# Mutations in a nanobody designed against RraB

The target, ribonuclease E inhibitor RraB from Rhodobacterales: MSWDYEFQKNVTAVTLKELRDSGDLATGAQVTLDLEFLPTDTADADACAKALRTFGYEVEIHEDGMIAASIGNVPLTLEGVWQQEERATKIALDRGYEPDGWGFWEP

The starting nanobody: EVQLVESGGGLVQPGGSLRLSCAASGVTGPIRRMGWFRQAPGKGREFVATHFDTLYSDRTNYADSVKGRFTISRDNAGNSVYLQMNSLRAEDTAVYYCLFRTGPAYGPAREYEYWGQGTQVTVSS

The site centres on target strands bearing the hydrophobic Leu38, Trp102, Phe104 and Trp105 and the acidic Glu36, Glu98 and Asp100. It is bordered by a helix, a loop containing Glu63 and Asp64, and the N-terminal segment. The nanobody meets it with its three binding loops, CDR1 to CDR3, and part of its framework.

All structures and binding outcomes here are computed, not measured. Residues are numbered sequentially along each chain, without an antibody numbering scheme. Every mutation is in the binder, and each candidate is made from, and compared with, the best design so far.

1. With G107S and A109L in CDR3, binding is predicted to weaken. The binder's Gly107 and Ala109 form backbone hydrogen bonds with the target strand at Trp102 and Phe104, and Ala109 also rests against Trp105. Serine and leucine only graze these residues, suggesting that the larger side chains together disturb the backbone pairing.

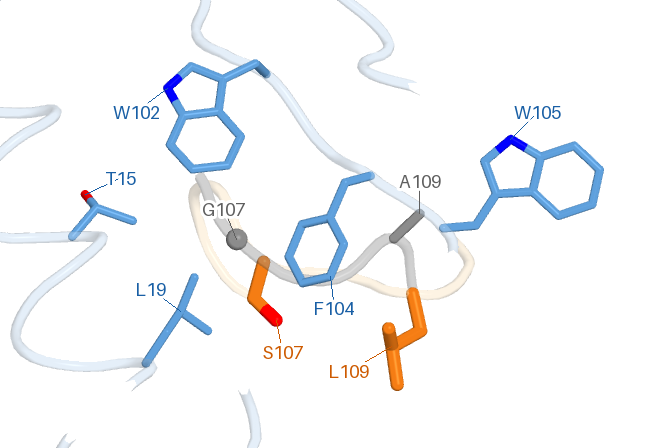
G107S and A109L beside the target's Trp102, Phe104 and Trp105, with old side chains gray, new ones orange and target residues blue. Throughout, dashed lines are the polar contacts of just the one model drawn; the text counts only contacts that most of the models share.

2. Binding with F52L and D53E in CDR2 and P108Y in CDR3 is predicted to worsen greatly. The binder's Phe52 originally lies against the target's Leu38, Pro39 and Asp64, Pro108 lies against Leu19 and Phe104, and Asp53 has almost no contact. This candidate cannot be placed reliably on the target, so its contacts offer no explanation.

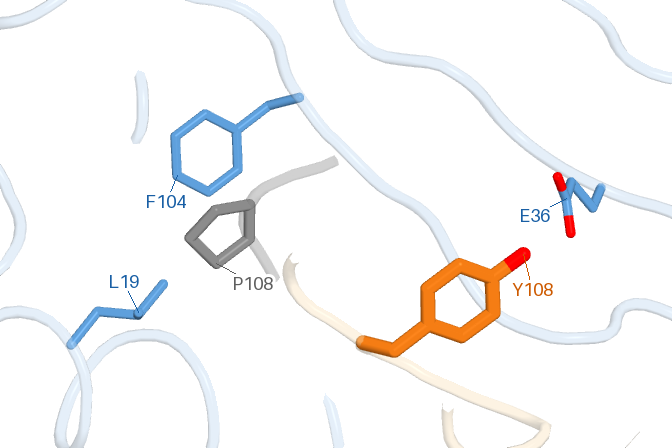
P108Y, laid onto the earlier design's pose, near the target's Leu19, Glu36 and Phe104.

3. Should the binder carry Y106N in CDR3, its affinity is expected to rise. Tyrosine spreads over the target's Val11, Thr15, Gly101 and Trp102. Asparagine keeps only Thr15 and Trp102 but adds a hydrogen bond to the Trp102 backbone, while the binder's Arg32 gains one to the Asp100 backbone. A compact amide may suit the exposed strand better than a broad ring. This becomes the best design so far.

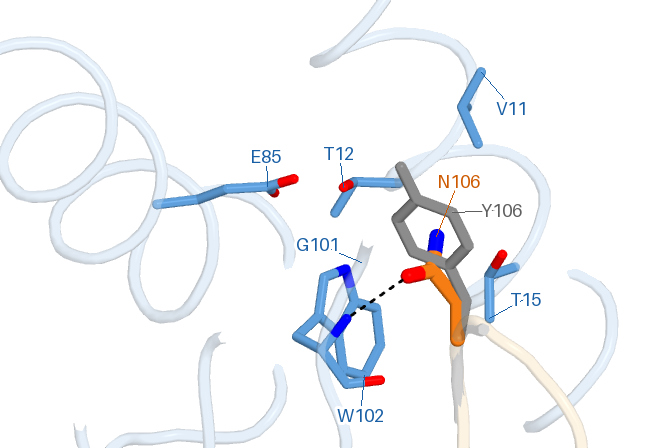
Y106N among the target's Val11, Thr15, Gly101 and Trp102.

4. The predicted outcome of G107L and A109D in CDR3 is a less stable complex. The binder's Leu107 touches the target's Phe104 and Asp109 touches Trp105, but both positions lose their backbone hydrogen bonds, as does nearby Ala105. The new carboxylate also approaches the target's Asp34. Lost pairing and charge repulsion plausibly outweigh the packing.

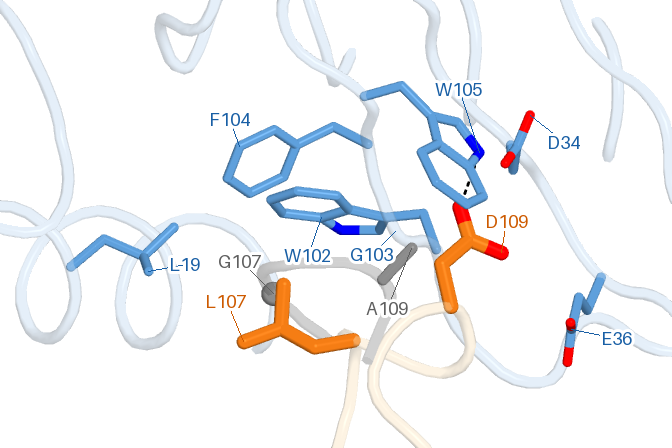
G107L and A109D near the target's Asp34, Phe104 and Trp105.

5. With R59L in CDR2 and A105R in CDR3, predicted binding improves. The binder's Leu59 gives up arginine's salt bridge to the target's Glu98 and instead nestles against Leu38, Thr40 and Glu98. Arg105 keeps the backbone hydrogen bond to Trp102 and adds a salt bridge to Asp100. Either the nonpolar packing or the new charge pair could account for the gain, and both mutations are carried forward.

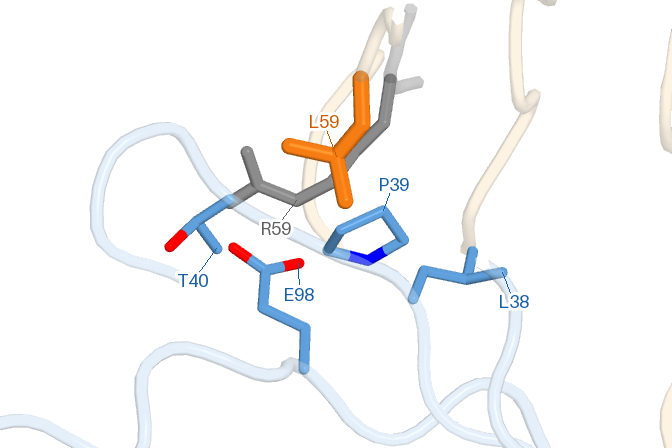
R59L beside the target's Leu38, Thr40 and Glu98.

6. Binding with L59Q in CDR2 and R101K and P108Y in CDR3 is predicted to worsen sharply. The binder shifts on the target. Its Gln59 retains only the target's Thr40, Lys101 lacks arginine's salt bridge to Glu36, and Tyr108 keeps Phe104 but leaves Leu19. With losses in both loops, no single mutation can be blamed.

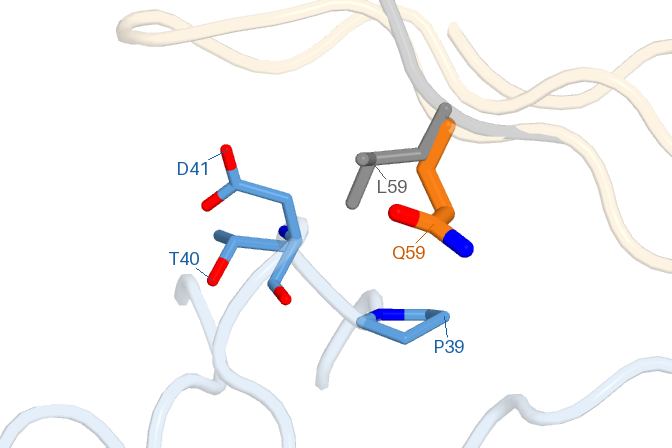
L59Q, with the old binder laid onto the new pose, near the target's Pro39, Thr40 and Asp41.

7. Should the binder carry T50R in CDR2, its predicted affinity falls steeply. Threonine sits against the target's Asp64. Arginine reaches Pro39 and hydrogen-bonds to the Asp64 backbone, but forms no salt bridge. Meanwhile the binder's Phe47 loses Glu63, and Arg32 loses its salt bridge to Glu36. The long side chain seems to unsettle the surrounding fit.

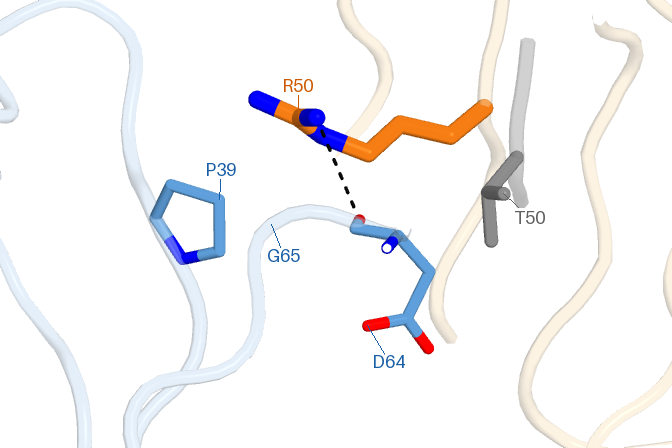
T50R beside the target's Pro39, Asp64 and Gly65.

8. D53S in CDR2 and G107T in CDR3 are predicted to destabilize the complex. The binder's position 53 has little contact before or after. Thr107, however, loses glycine's backbone hydrogen bonds to the target's Trp102 and Phe104, and those from the binder's Arg105 and Ala109 also disappear. Although Asn106 gains one, disrupted strand pairing is the likely cost.

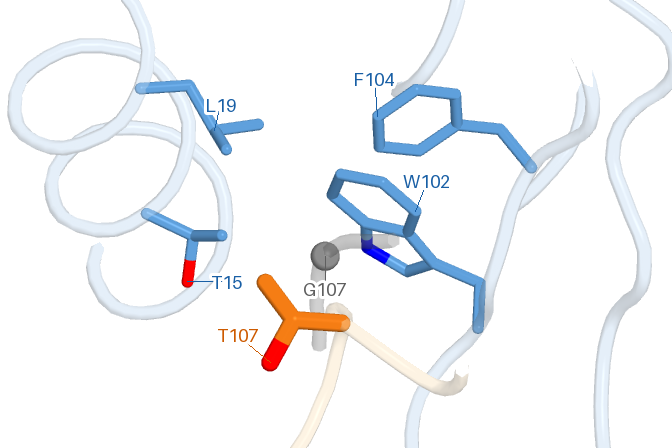
G107T near the target's Trp102 and Phe104.

9. With Y56R and L59A in CDR2, binding is predicted to weaken greatly. The binder's Tyr56 lies against the target's Trp3 and Phe7. Arginine keeps Trp3 and forms a salt bridge with Glu98, while Ala59 appears too short to reach any of leucine's partners. The added charge pair apparently cannot replace the lost packing.

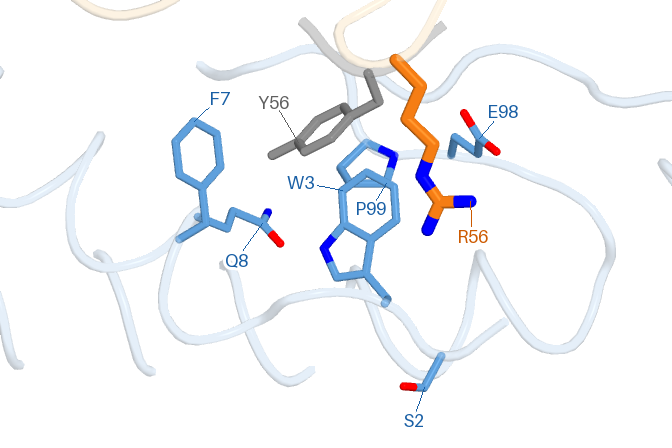
Y56R near the target's Trp3, Phe7 and Glu98.

10. Binding with L59F in CDR2 is predicted to worsen greatly. Phenylalanine still meets the target's Thr40 and Glu98 but misses Leu38. The binder's neighbouring Ser57 loses a hydrogen bond to Glu98, and Asn61 loses contact with Pro39. Since both side chains are hydrophobic, this single mutation points to shape: branched leucine seems to fit where a flat ring does not.

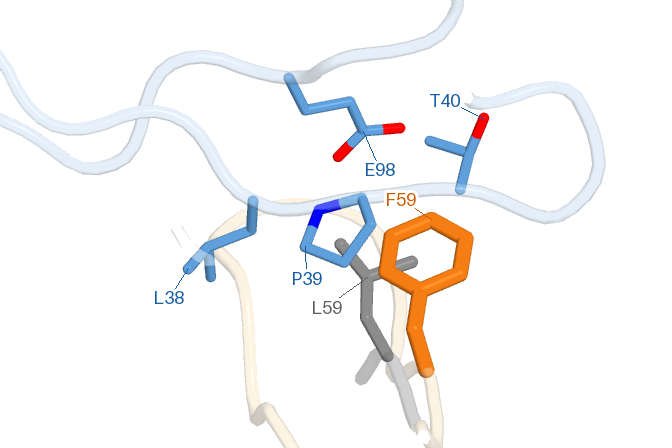
L59F among the target's Leu38, Pro39, Thr40 and Glu98.

11. Should the binder carry T54G in CDR2 with G107L and A109D in CDR3, its affinity is expected to rise. The contacts do not explain this. The binder's position 54 is marginal before and after, Leu107 has no lasting contact, and Asp109 rests on the target's Trp105. The backbone hydrogen bonds from positions 105, 107 and 109 are lost. The same CDR3 pair fares worse in candidate 4, so its effect may depend on Gly54, Leu59 or Arg105, all absent there. All three new mutations are carried forward.

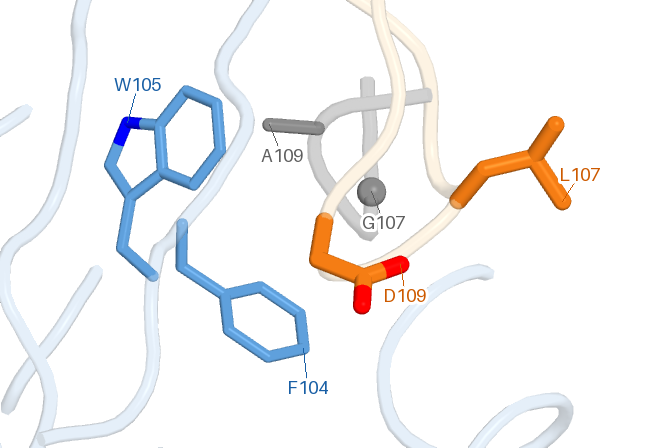
G107L and A109D, with the old binder laid onto the new pose, near the target's Phe104 and Trp105.

12. The predicted outcome of D53E in CDR2 with R101E and G103V in CDR3 is a destabilized complex. The binder's Arg101, by now hydrogen-bonded to the target's His62, loses that bond, and none of the new side chains holds a contact. Arg33 also loses its salt bridges to Glu36 and Asp100. Reversing a positive charge near this acidic surface is a plausible cause.

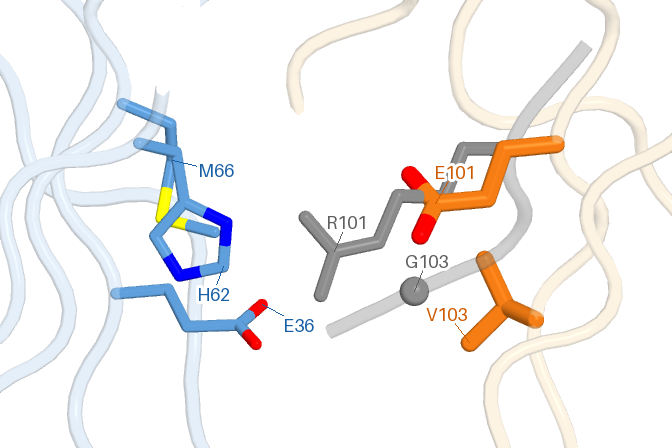
R101E and G103V near the target's Glu36, His62 and Met66.

13. With F52L in CDR2, predicted binding weakens sharply. Leucine keeps the target's Leu38 and Pro39 but no longer reaches Asp64. The visible change is modest for so large an effect, though it suggests that the full aromatic ring is needed to span the strand and the adjacent loop.

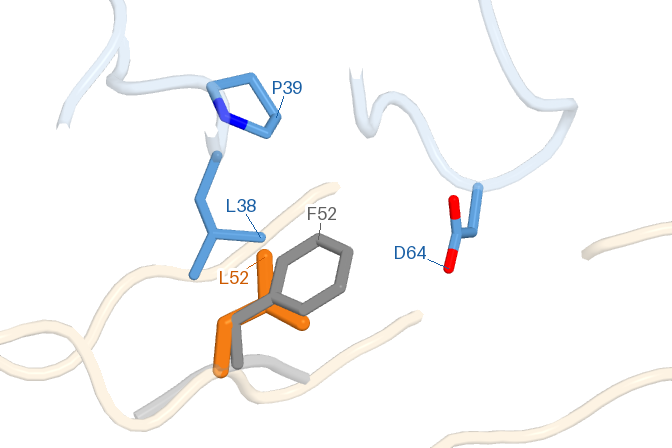
F52L beside the target's Leu38, Pro39 and Asp64.

14. Binding with F52E and L59N in CDR2 is predicted to worsen. Of phenylalanine's partners, the binder's Glu52 keeps only the target's Leu38, and it brings a negative charge close to Asp100, which loses its salt bridge with the binder's Arg33. Asn59 retains Leu38 and hydrogen-bonds to the Pro39 backbone but leaves Thr40 and Glu98. Reduced packing and repulsion may both contribute.

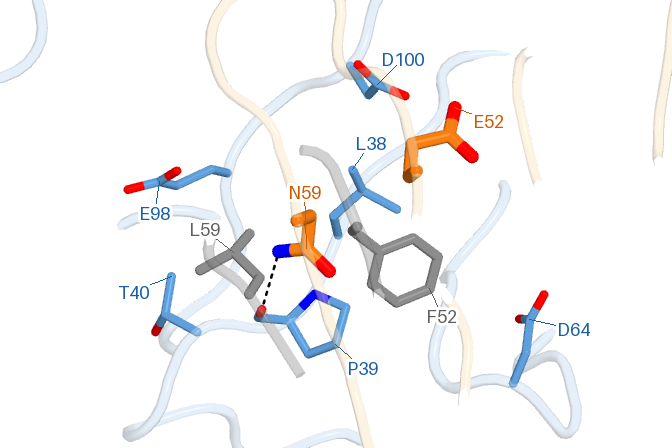
F52E and L59N near the target's Leu38, Pro39 and Asp100.

15. Should the binder carry L55F in CDR2 and P104K in CDR3, its affinity is expected to fall. The binder's Phe55 extends from the target's Trp3 to Phe7, Gln8 and Val11, but lacks leucine's backbone hydrogen bond to Glu98. Lys104 abandons proline's contacts with Glu36, Gly101 and Trp102. The broader packing in one loop seems insufficient to offset these losses.

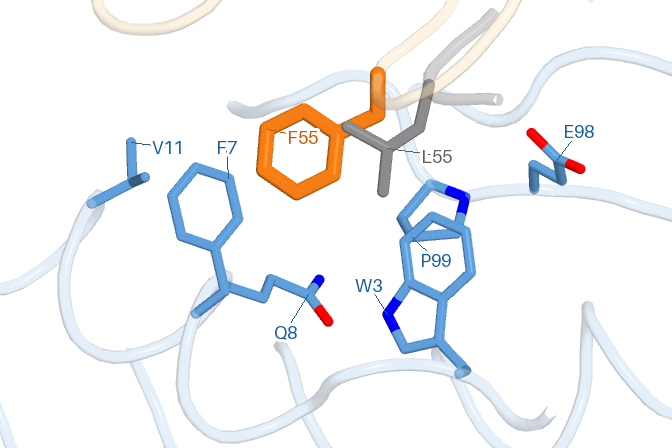
L55F among the target's Trp3, Phe7, Gln8 and Val11.

16. D109N in CDR3 is predicted to leave the stability of the complex about unchanged. Asparagine only brushes the target's Trp105, against which aspartate rests, and the binder's Arg33 loses its salt bridge to Asp100. The negative charge at position 109 thus appears dispensable, though the best design so far keeps Asp109.

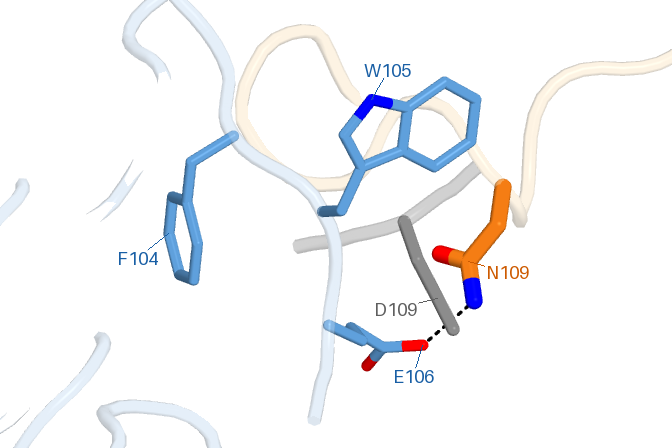
D109N near the target's Phe104, Trp105 and Glu106.

17. With Y56F in CDR2, binding is predicted to weaken. Without its hydroxyl, the ring keeps the target's Trp3 but trades Met1 for Asp4 and Phe7. The binder's Leu107 also regains a backbone hydrogen bond to Trp102. These contacts do not clearly explain the decline, although the hydroxyl may help position the ring.

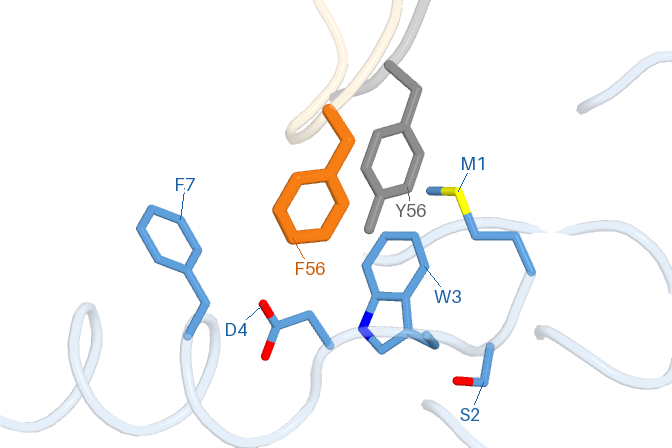
Y56F beside the target's Met1, Trp3, Asp4 and Phe7.

18. Binding with G54D and L59H in CDR2 is predicted to worsen greatly. Where glycine has almost no contact, the binder's Asp54 touches the target's Leu38 but places a carboxylate near both Glu98 and Asp100. His59 keeps Thr40 and hydrogen-bonds to Glu98, yet loses Leu38. Repulsion and poorer packing are both likely costs.

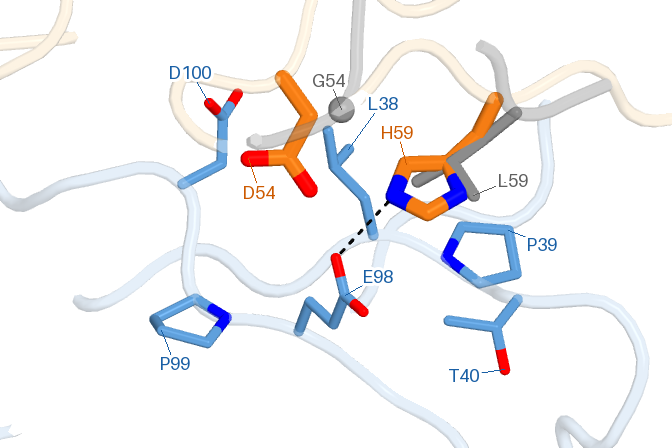
G54D and L59H near the target's Leu38, Thr40, Glu98 and Asp100.

19. Should the binder carry R105S in CDR3, its predicted affinity falls steeply. At this stage arginine only skims the target's Trp102 and Gly103, and serine makes no lasting contact, so direct contacts explain little. Longer-range attraction to the acidic surface, or an influence on loop shape, may be involved.

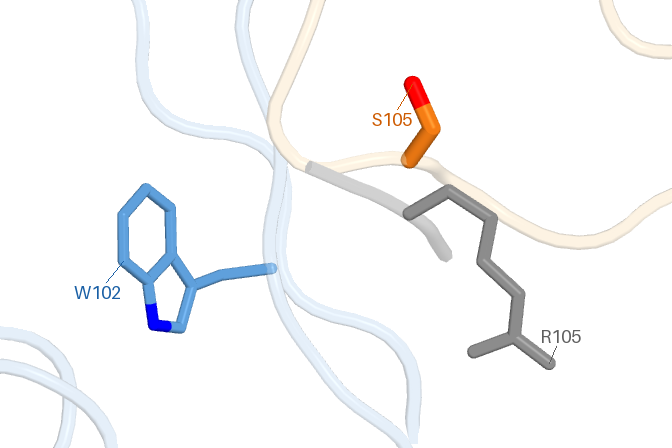
R105S near the target's Trp102.

The best design overall is candidate 11, which carries T54G, R59L, A105R, Y106N, G107L and A109D. It is predicted to bind far better than the starting nanobody, with a confidently modelled interface.

Its sequence: EVQLVESGGGLVQPGGSLRLSCAASGVTGPIRRMGWFRQAPGKGREFVATHFDGLYSDLTNYADSVKGRFTISRDNAGNSVYLQMNSLRAEDTAVYYCLFRTGPRNLPDREYEYWGQGTQVTVSS

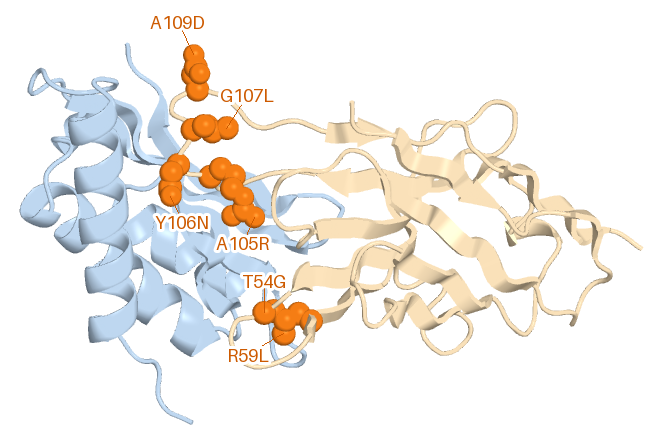
The final complex, with the target pale blue, the binder pale orange and the side chains that differ from the start as orange spheres.

Against this target, the predictions favor closely fitted CDR2 side chains around the target's Leu38, Pro39 and Asp64: aromatic Phe52, branched Leu59 and small Thr50. The binder's Leu55 and Tyr56 cover the target's Trp3, with tyrosine preferred to phenylalanine at 56, while framework residues Phe37, Phe47 and Asn61 hold the loop containing Glu63 and Asp64.

They also favor positive charge facing the acidic strands. The binder's Arg32 and Arg33 pair with the target's Asp100, Arg33 also pairs with Glu36, and Arg101 hydrogen-bonds to His62. Arg105 matters despite its slight contact. Elsewhere in CDR3, compact Asn106 is preferred to tyrosine, Pro104 and Pro108 lie along the target strand, and position 109 accepts aspartate or asparagine.

The predictions disfavor arginine at 50, leucine at 52 and phenylalanine at 59, and they suggest keeping new carboxylates away from the target's Glu36, Glu98 and Asp100. Replacing Gly107 breaks backbone pairing and accompanies a predicted gain in only one combination, so such a mutation is best judged together with the rest of the design.